How can a binder cover exposed nonpolar side chains while accommodating the charged groups right beside them? That is the problem at this site on 6,7-dimethyl-8-ribityllumazine synthase, an enzyme of riboflavin biosynthesis from Pseudomonadota. Its helices and loops offer phenylalanine, proline and isoleucine among glutamates and lysines, which are costly to strip of water unless they find new partners.

Target sequence: MYNIAIVTSQFNEPVTHKLTAGAKDFFNQVSEKINVSDYFKVPGAVELPLFCSRLAKTKKYDAILMLGAVIYGETDHYDYVCQQVSYGCQQVALKYDIPVIFGILTCQTAELAFARVGGEKGNKGFSCAKALIETLDELALIE

Starting nanobody sequence: EVQLVESGGGVVQPGGSLRLSCVASRILLSDSWTAWYRQTPGNQRDWLATILKSGTLNYADSVKGRFTVSRDNAKNTVYLQMNSLRPEDTALYYCRDERRQYWGQGTLVTVSS

The two are predicted to dock like this:
């Protein structure tokens, strides 16, 4: 049974609310595999890597799910934010040797973001939660 | 100066209905996406519903089926129709222009018998 941390950025809350709901839906479907699921919030996507690094350092969690949304035109530094969070996510995963799943939408419009949180493109939060469990299951086969 | 002004709040019995309005000045609500939030004392604002530039509607699960958002572009107004109100819906209700991140002042809704 796995201990999971879910960290959601609050920026673009209407989107990230639905991302978190999608992740919860998947974890409920596999509740027999989960011991603890702890939910945290940070102000924006750029705060995710540091917060997740602190969570990983506690050694309480087998994996971390990062959820967030960055929409072009809502920040002065769209590309910089996306690169910073993407790189930071991978750095935490490798440093602490646990899955850190990048569930952050980077979209040109709000319509594109909403299409991916229960719209015509499914729910990114759900699929990332699924990928997190599948990754943990595969890692358990190693040694 | 840019303003978002909510109105339509008041006191209502459980099971009742209210229609909130959010009127904008100096910006066009049709050029953005607009959301409704509510806040109880000591808590963060909770997202309720959104209308996108395209007119697409999204709702939080807690209000889906009871609340409806709509927009009248000619009046530069977004509405929140609230039906089947419960005591836990008592809150200060805000609209927000999400593209520009402007908040309204809020309108108080009290649901009590």
């Amino acid at each position: 049974m796995y201990n999971i941390a879910i960290v959601t950025s609050q920026f673009n809350e209407p989107v990230t609310h639905k991302l978190t709901a999608g992740a919860k839906d998947f974890f409920n479907q596999v509740s027999e595999k989960i011991n603890v699921s702890d939910y945290f919030k940070v102000p924006g996507a750029v705060e995710l890597p540091l917060f997740c690094s602190r969570l990983a350092k506690t050694k309480k969690y087998d994996a971390i799910l990062m959820l967030g949304a960055v929409i072009y035109g809502e920040t002065d530094h769209y590309d910089y934010v996306c690169q910073q969070v993407s790189y930071g996510c991978q750095q935490v995963a490798l440093k602490y040797d646990i899955p850190v799943i990048f569930g952050i939408l980077t979209c040109q419009t709000a319509e594109l973001a909403f299409a991916r949180v229960g719209g015509e493109k499914g729910n990114k939060g759900f699929s990332c939660a699924k990928a997190l469990i599948e990754t943990l299951d595969e890692l358990a086969l190693i040694e | 100066e840019v303003q978002l002004v909510e109105s339509g709040g008041g006191v209502v019995q459980p099971g009742g209905s209210l229609r909130l309005s959010c009127v904008a000045s100096r910006i066009l609500l049709s050029d953005s996406w607009t959301a409704w939030y509510r806040q109880t004392p000591g808590n963060q604002r909770d997202w309720l519903a959104t209308i996108l530039k395209s007119g697409t509607l999204n709702y939080a699960d807690s209000v889906k089926g009871r609340f409806t958002v709509s927009r009248d572009n000619a009046k530069n107004t977004v509405y929140l129709q609230m039906n089947s109100l419960r005591p836990e819906d008592t809150a200060l209700y805000y609209c927000r222009d999400e593209r520009r991140q402007y908040w309204g002042q809020g309108t108080l809704v009290t649901v009590s018998s």

Numbering runs sequentially along each chain, without an antibody scheme. All structures here are computed, so every effect on binding is a prediction rather than a measurement. Each trial makes substitutions in the nanobody and is compared with the incumbent, the best design so far.

## Trial 1: Positions 33 and 58

What does W33→Y/N58→L do to the starting design?

Prediction: Binding is far weaker, and no reliable pose emerges. The original W33, in CDR1, lies against target P14, I71, A110 and F114 and hydrogen-bonds to E74, while N58, in CDR2, contacts target K18 and F114. Tyrosine may be too small to span tryptophan's patch, though the leucine could also contribute.

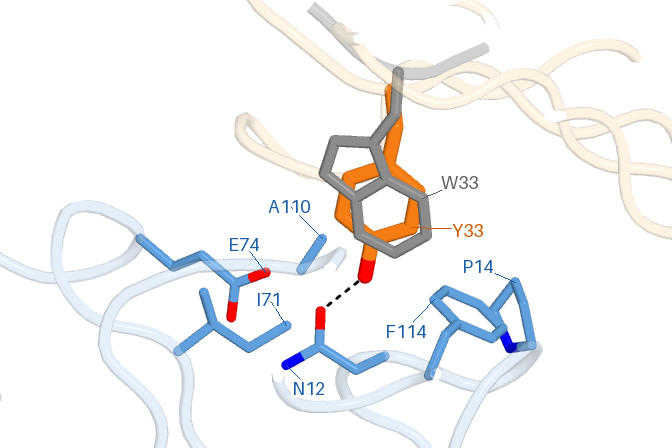
W33→Y near target P14, I71, E74 and F114, with the old side chain gray, the new one orange and target residues blue. Throughout, dashed lines are the polar contacts of just the one model drawn; a bond that most other predictions lack is treated as absent in the text.

## Trial 2: Positions 52 and 58

How does L52→Y/N58→D fare?

Prediction: This pair binds much more weakly, with no dependable placement. Leucine 52, in CDR2, normally nestles against target A110, E111 and F114. Tyrosine may crowd that space, and aspartate, although it could attract target K18, brings charge beside the nonpolar F114.

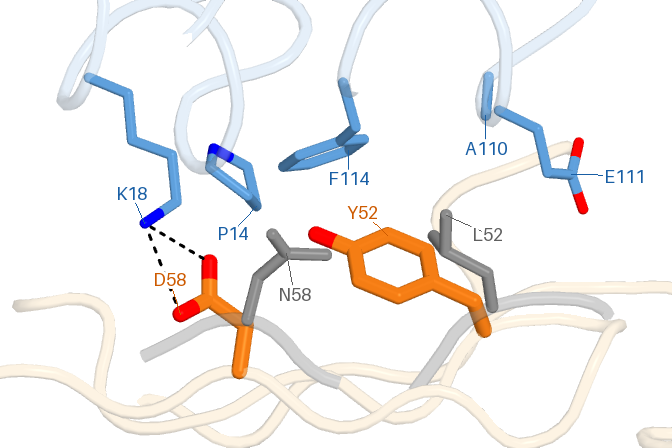
L52→Y/N58→D with target K18, A110, E111 and F114.

## Trial 3: Positions 33 and 52

What follows from W33→L/L52→K?

Prediction: Binding weakens sharply, and the pose is uncertain. Leucine lacks the broad ring of binder W33 and cannot donate its hydrogen bond to target E74. Lysine might reach target E111, but it also puts a charge where leucine covers A110 and F114. Either change could be responsible.

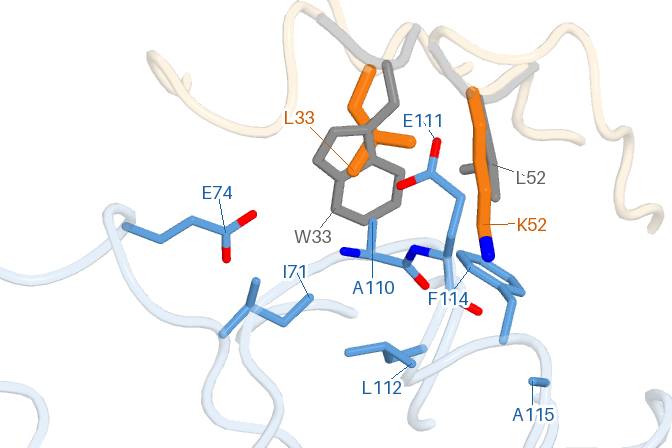
W33→L/L52→K laid onto the earlier design's pose, near target I71, E74, E111 and F114.

## Trial 4: Positions 50 and 52

Where does T50→F/L52→I leave the design?

Prediction: It binds far more weakly and has no convincing pose. Both original CDR2 residues touch target F114. Phenylalanine needs much more room than threonine, and isoleucine branches closer to the backbone than leucine, so the pair may fit poorly despite being hydrophobic.

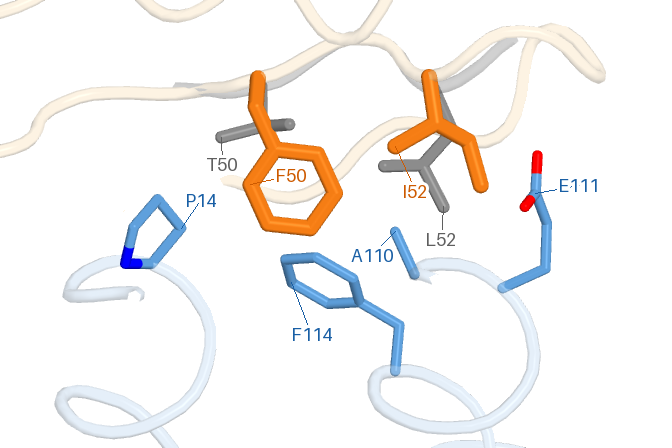
T50→F/L52→I laid onto the earlier design's pose, with target P14, A110, E111 and F114.

## Trial 5: Positions 50 and 52

And what of T50→S/L52→F?

Prediction: Binding is again much weaker, without a trustworthy pose. Serine removes a methyl group from a residue touching target F114, while phenylalanine replaces the neighboring leucine with a rigid ring. Shrinking one side chain need not make useful room for enlarging another.

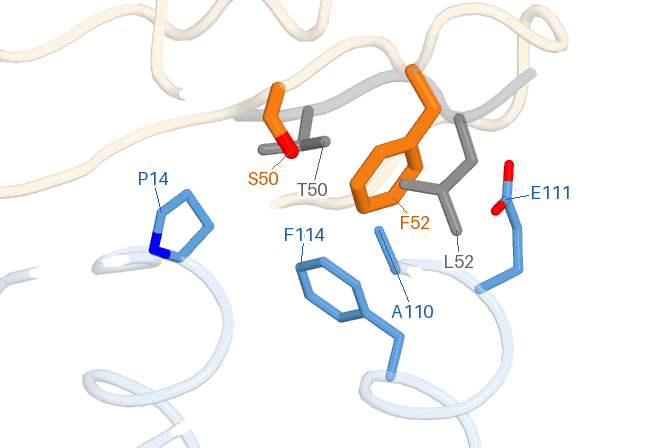
T50→S/L52→F beside target A110, E111 and F114.

## Trial 6: Positions 52 and 54

How does the interface respond to L52→F/S54→N?

Prediction: Binding falls steeply, leaving the placement unresolved. In the incumbent, CDR2's S54 hydrogen-bonds to target E111 through both backbone and side chain. Asparagine can also donate hydrogen bonds, but with different reach. The phenylalanine shared with trial 5 is another suspect.

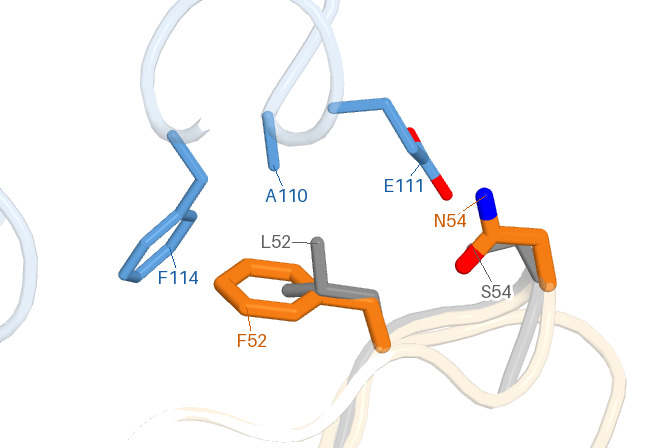
L52→F/S54→N laid onto the earlier design's pose, near target A110, E111 and F114.

## Trial 7: Positions 50 and 52

What happens with T50→N/L52→F?

Prediction: Binding is far weaker, and no pose is credible. Asparagine puts a polar amide where threonine meets target F114. Still, L52→F has now fared badly with three different partners, which suggests that the ring suits this spot poorly, although it is never tested alone.

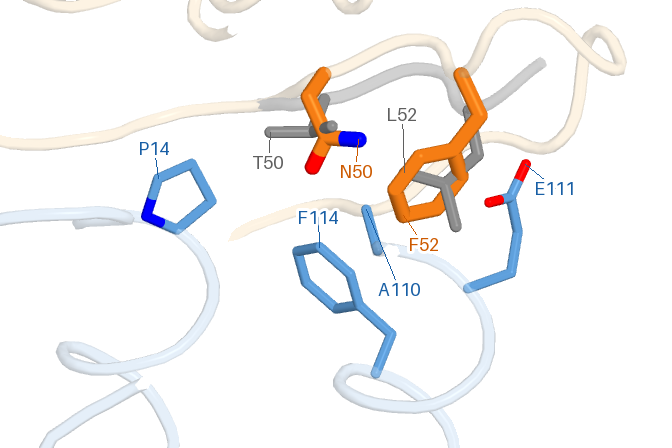
T50→N/L52→F with target P14, A110, E111 and F114.

## Trial 8: Positions 54 and 58

What is the effect of S54→L/N58→G?

Prediction: Binding is about the same, so the starting design remains the incumbent. Leucine gives up serine's side-chain hydrogen bond to target E111 but keeps the backbone bond and the packing. Glycine loses target K18 and only grazes F114. Apparently neither original side chain is indispensable.

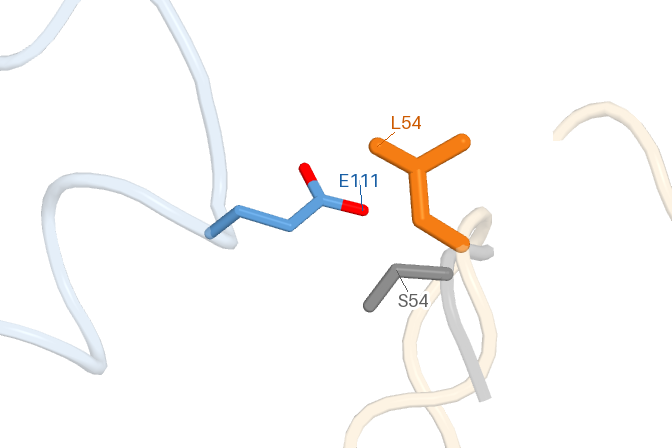
S54→L beside target E111.

## Trial 9: Positions 54 and 101

How does S54→L/Q101→I compare?

Prediction: This variant binds more weakly. Isoleucine, in CDR3, touches target F11 just as glutamine does, but L54 now loses even the backbone bond and merely brushes target E111. Binder R99 and R100 gain salt bridges to target E74, evidently without compensating. Since L54 holds its place in trial 8, its partner substitution may influence how the binder sits.

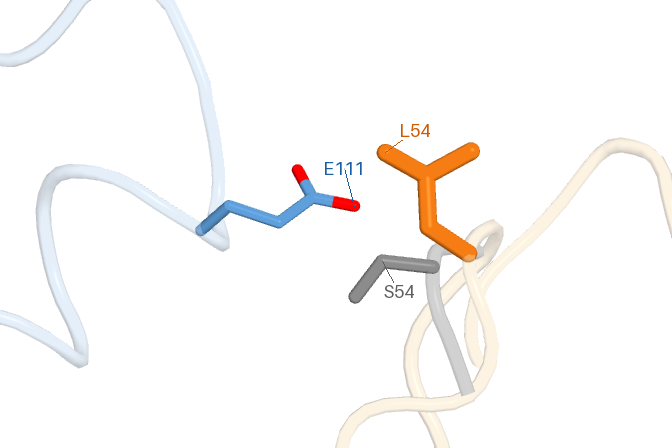
S54→L and target E111.

## Trial 10: Positions 58 and 99

What does N58→V/R99→S bring?

Prediction: Binding is stronger, and this design becomes the incumbent. Valine keeps asparagine's contacts with target K18 and F114, and its nonpolar surface plausibly suits the lysine's hydrocarbon stem and the aromatic ring better. In CDR3, R99 has no stable target contact, and its replacement only skims target E74. The gain belongs to the pair.

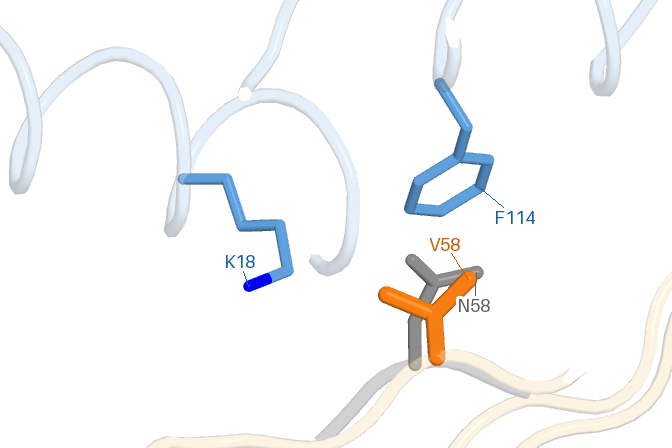
N58→V with target K18 and F114.

## Trial 11: Positions 50 and 54

How does this incumbent take T50→H/S54→D?

Prediction: Binding becomes much weaker, with no reliable pose. Histidine puts a ring where compact threonine meets target F114, and aspartate replaces a hydrogen-bond donor to target E111 with a negative charge. Crowding and repulsion are both plausible.

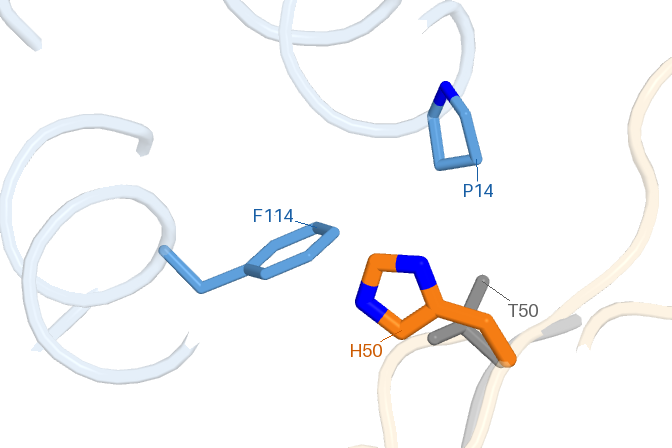
T50→H laid onto the earlier design's pose, near target P14 and F114.

## Trial 12: Positions 52 and 53

What comes of L52→M/K53→R?

Prediction: The result is far weaker binding and an uncertain placement. In the incumbent, L52 rests on target E111 and F114, and its CDR2 neighbor K53 bonds to E111 through the backbone. Methionine stays nonpolar and arginine stays positive, so the contacts hardly explain a loss this large. Leucine's exact shape may matter.

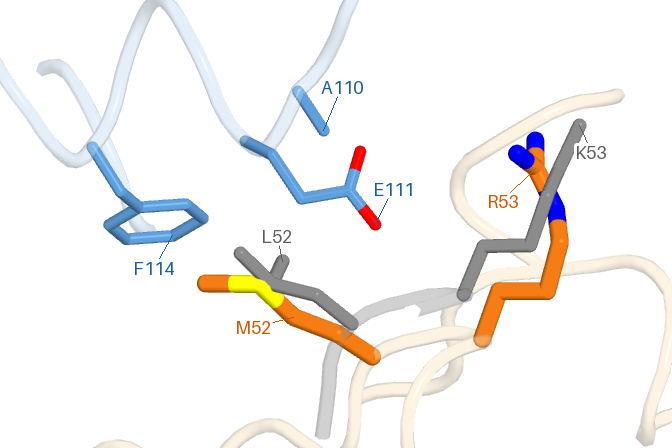
L52→M/K53→R beside target A110, E111 and F114.

## Trial 13: Positions 29 and 32

What difference does L29→F/S32→G make?

Prediction: Binding strengthens, and both substitutions join N58→V/R99→S in the new incumbent. Neither CDR1 position touches the target consistently, before or after, so contacts do not explain the gain. A larger nonpolar residue and a flexible glycine might reshape the loop that presents binder W33, but that is conjecture.

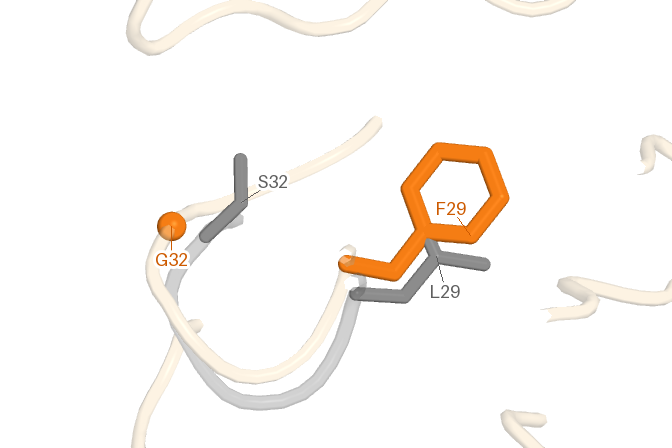
L29→F/S32→G, with no target residue close enough to be drawn.

## Trial 14: Positions 54 and 59

How does S54→T/Y59→F perform?

Prediction: Binding is essentially unchanged, and the incumbent stays. Threonine retains the backbone bond and packing at target E111, though serine's side-chain bond disappears. Binder Y59, in CDR2, bonds to target K18 through its backbone in the starting design but by now only brushes it, as does phenylalanine. Neither hydroxyl interaction looks essential.

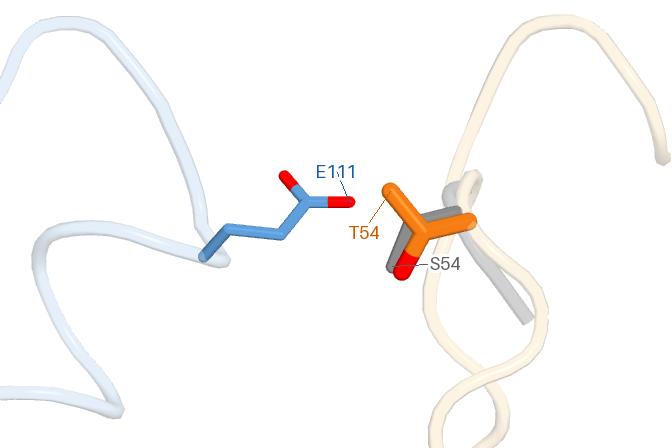
S54→T beside target E111.

## Trial 15: Positions 54 and 59

What about S54→M/Y59→R at the same positions?

Prediction: Here binding is weaker. Methionine loses the hydrogen bonding to target E111 and scarcely reaches it, echoing trial 9. Arginine stays at the fringe of target K18, as tyrosine does, while adding a like charge. The lost backbone bond is a likely contributor, though it is not isolated.

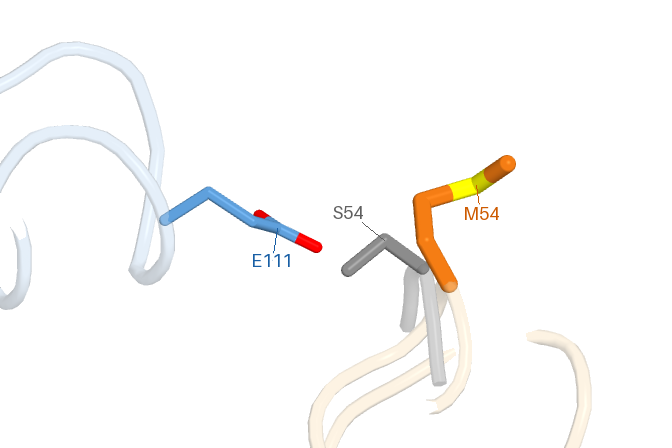
S54→M and target E111.

## Trial 16: Positions 33 and 58

How does W33→H/V58→Y turn out?

Prediction: Binding drops heavily, and no dependable pose remains. The incumbent's W33 reaches target N12 as well as P14, I71, A110 and F114, and bonds to E74. Histidine offers a ring NH but much less surface, while tyrosine may overfill valine's place between target K18 and F114.

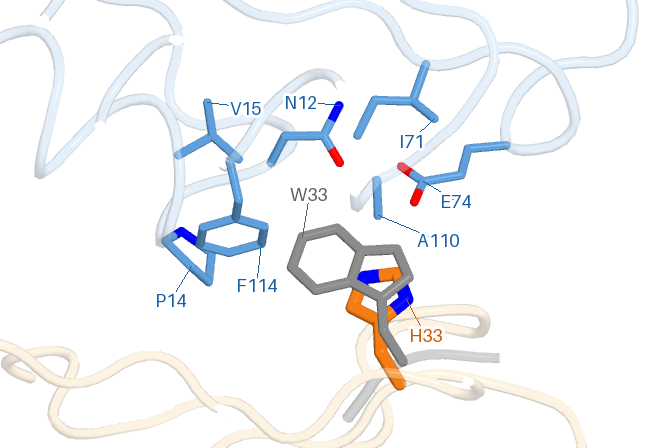
W33→H among target N12, P14, I71, E74, A110 and F114.

## Trial 17: Positions 54 and 99

What results from S54→D/S99→R?

Prediction: The variant binds more weakly and is not kept. Aspartate preserves the backbone bond and packing at target E111 but trades serine's side-chain bond for a nearby like charge. The restored arginine, like serine, only skims target E74. Repulsion is a reasonable inference, although the pair also undoes part of trial 10.

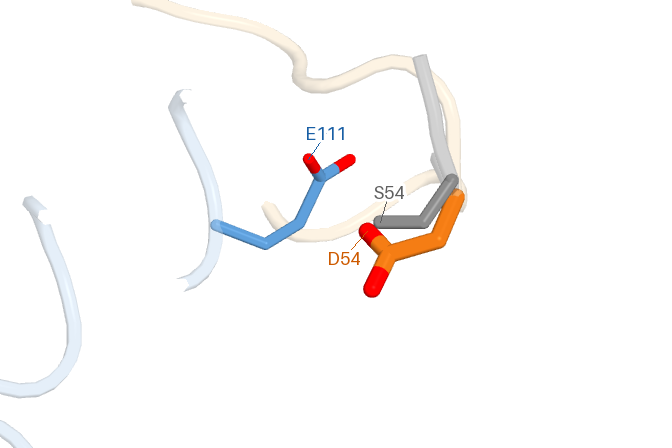
S54→D beside target E111.

## What this target asks of a binder

The best design comes from trial 13 and carries L29→F/S32→G/N58→V/R99→S. Its predicted binding is far stronger than that of the starting design, with moderate confidence in the modeled interface.

Final sequence: EVQLVESGGGVVQPGGSLRLSCVASRILFSDGWTAWYRQTPGNQRDWLATILKSGTLVYADSVKGRFTVSRDNAKNTVYLQMNSLRPEDTALYYCRDESRQYWGQGTLVTVSS

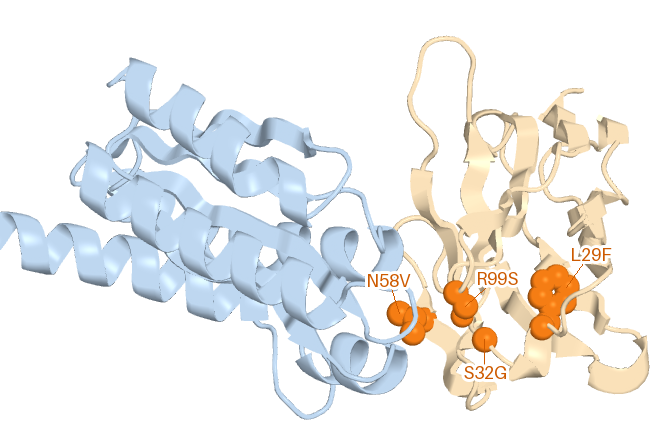
The whole final complex, with the target pale blue, the binder pale orange and side chains that differ from the start as orange spheres.

The predictions favor a closely fitted cluster of binder W33, T50, L52 and V58 around target F114. Position 33 appears to need tryptophan's broad ring and its hydrogen bond to target E74, position 50 a compact threonine, and position 52 leucine's particular shape. Every variant altering any of those three has much weaker predicted binding, though always with a second substitution present. At 58, small nonpolar valine is favored and glycine is tolerated.

At target E111, the models favor backbone hydrogen bonds from binder positions 53 and 54, with a small neutral residue such as serine or threonine at 54. Around this core, binder framework W47 covers target P14, H17 and K18, and framework Q44 bonds to target K41, both untested by substitution. In CDR3, E98 meets target P14 and Q101 meets target F11. Binder F29, G32 and S99 are worth retaining as members of the favored pairs, despite making little or no contact.

The predictions argue against shrinking binder W33, putting rings at 50 or 52, displacing the CDR2 backbone from target E111, or bringing negative charge close to that glutamate.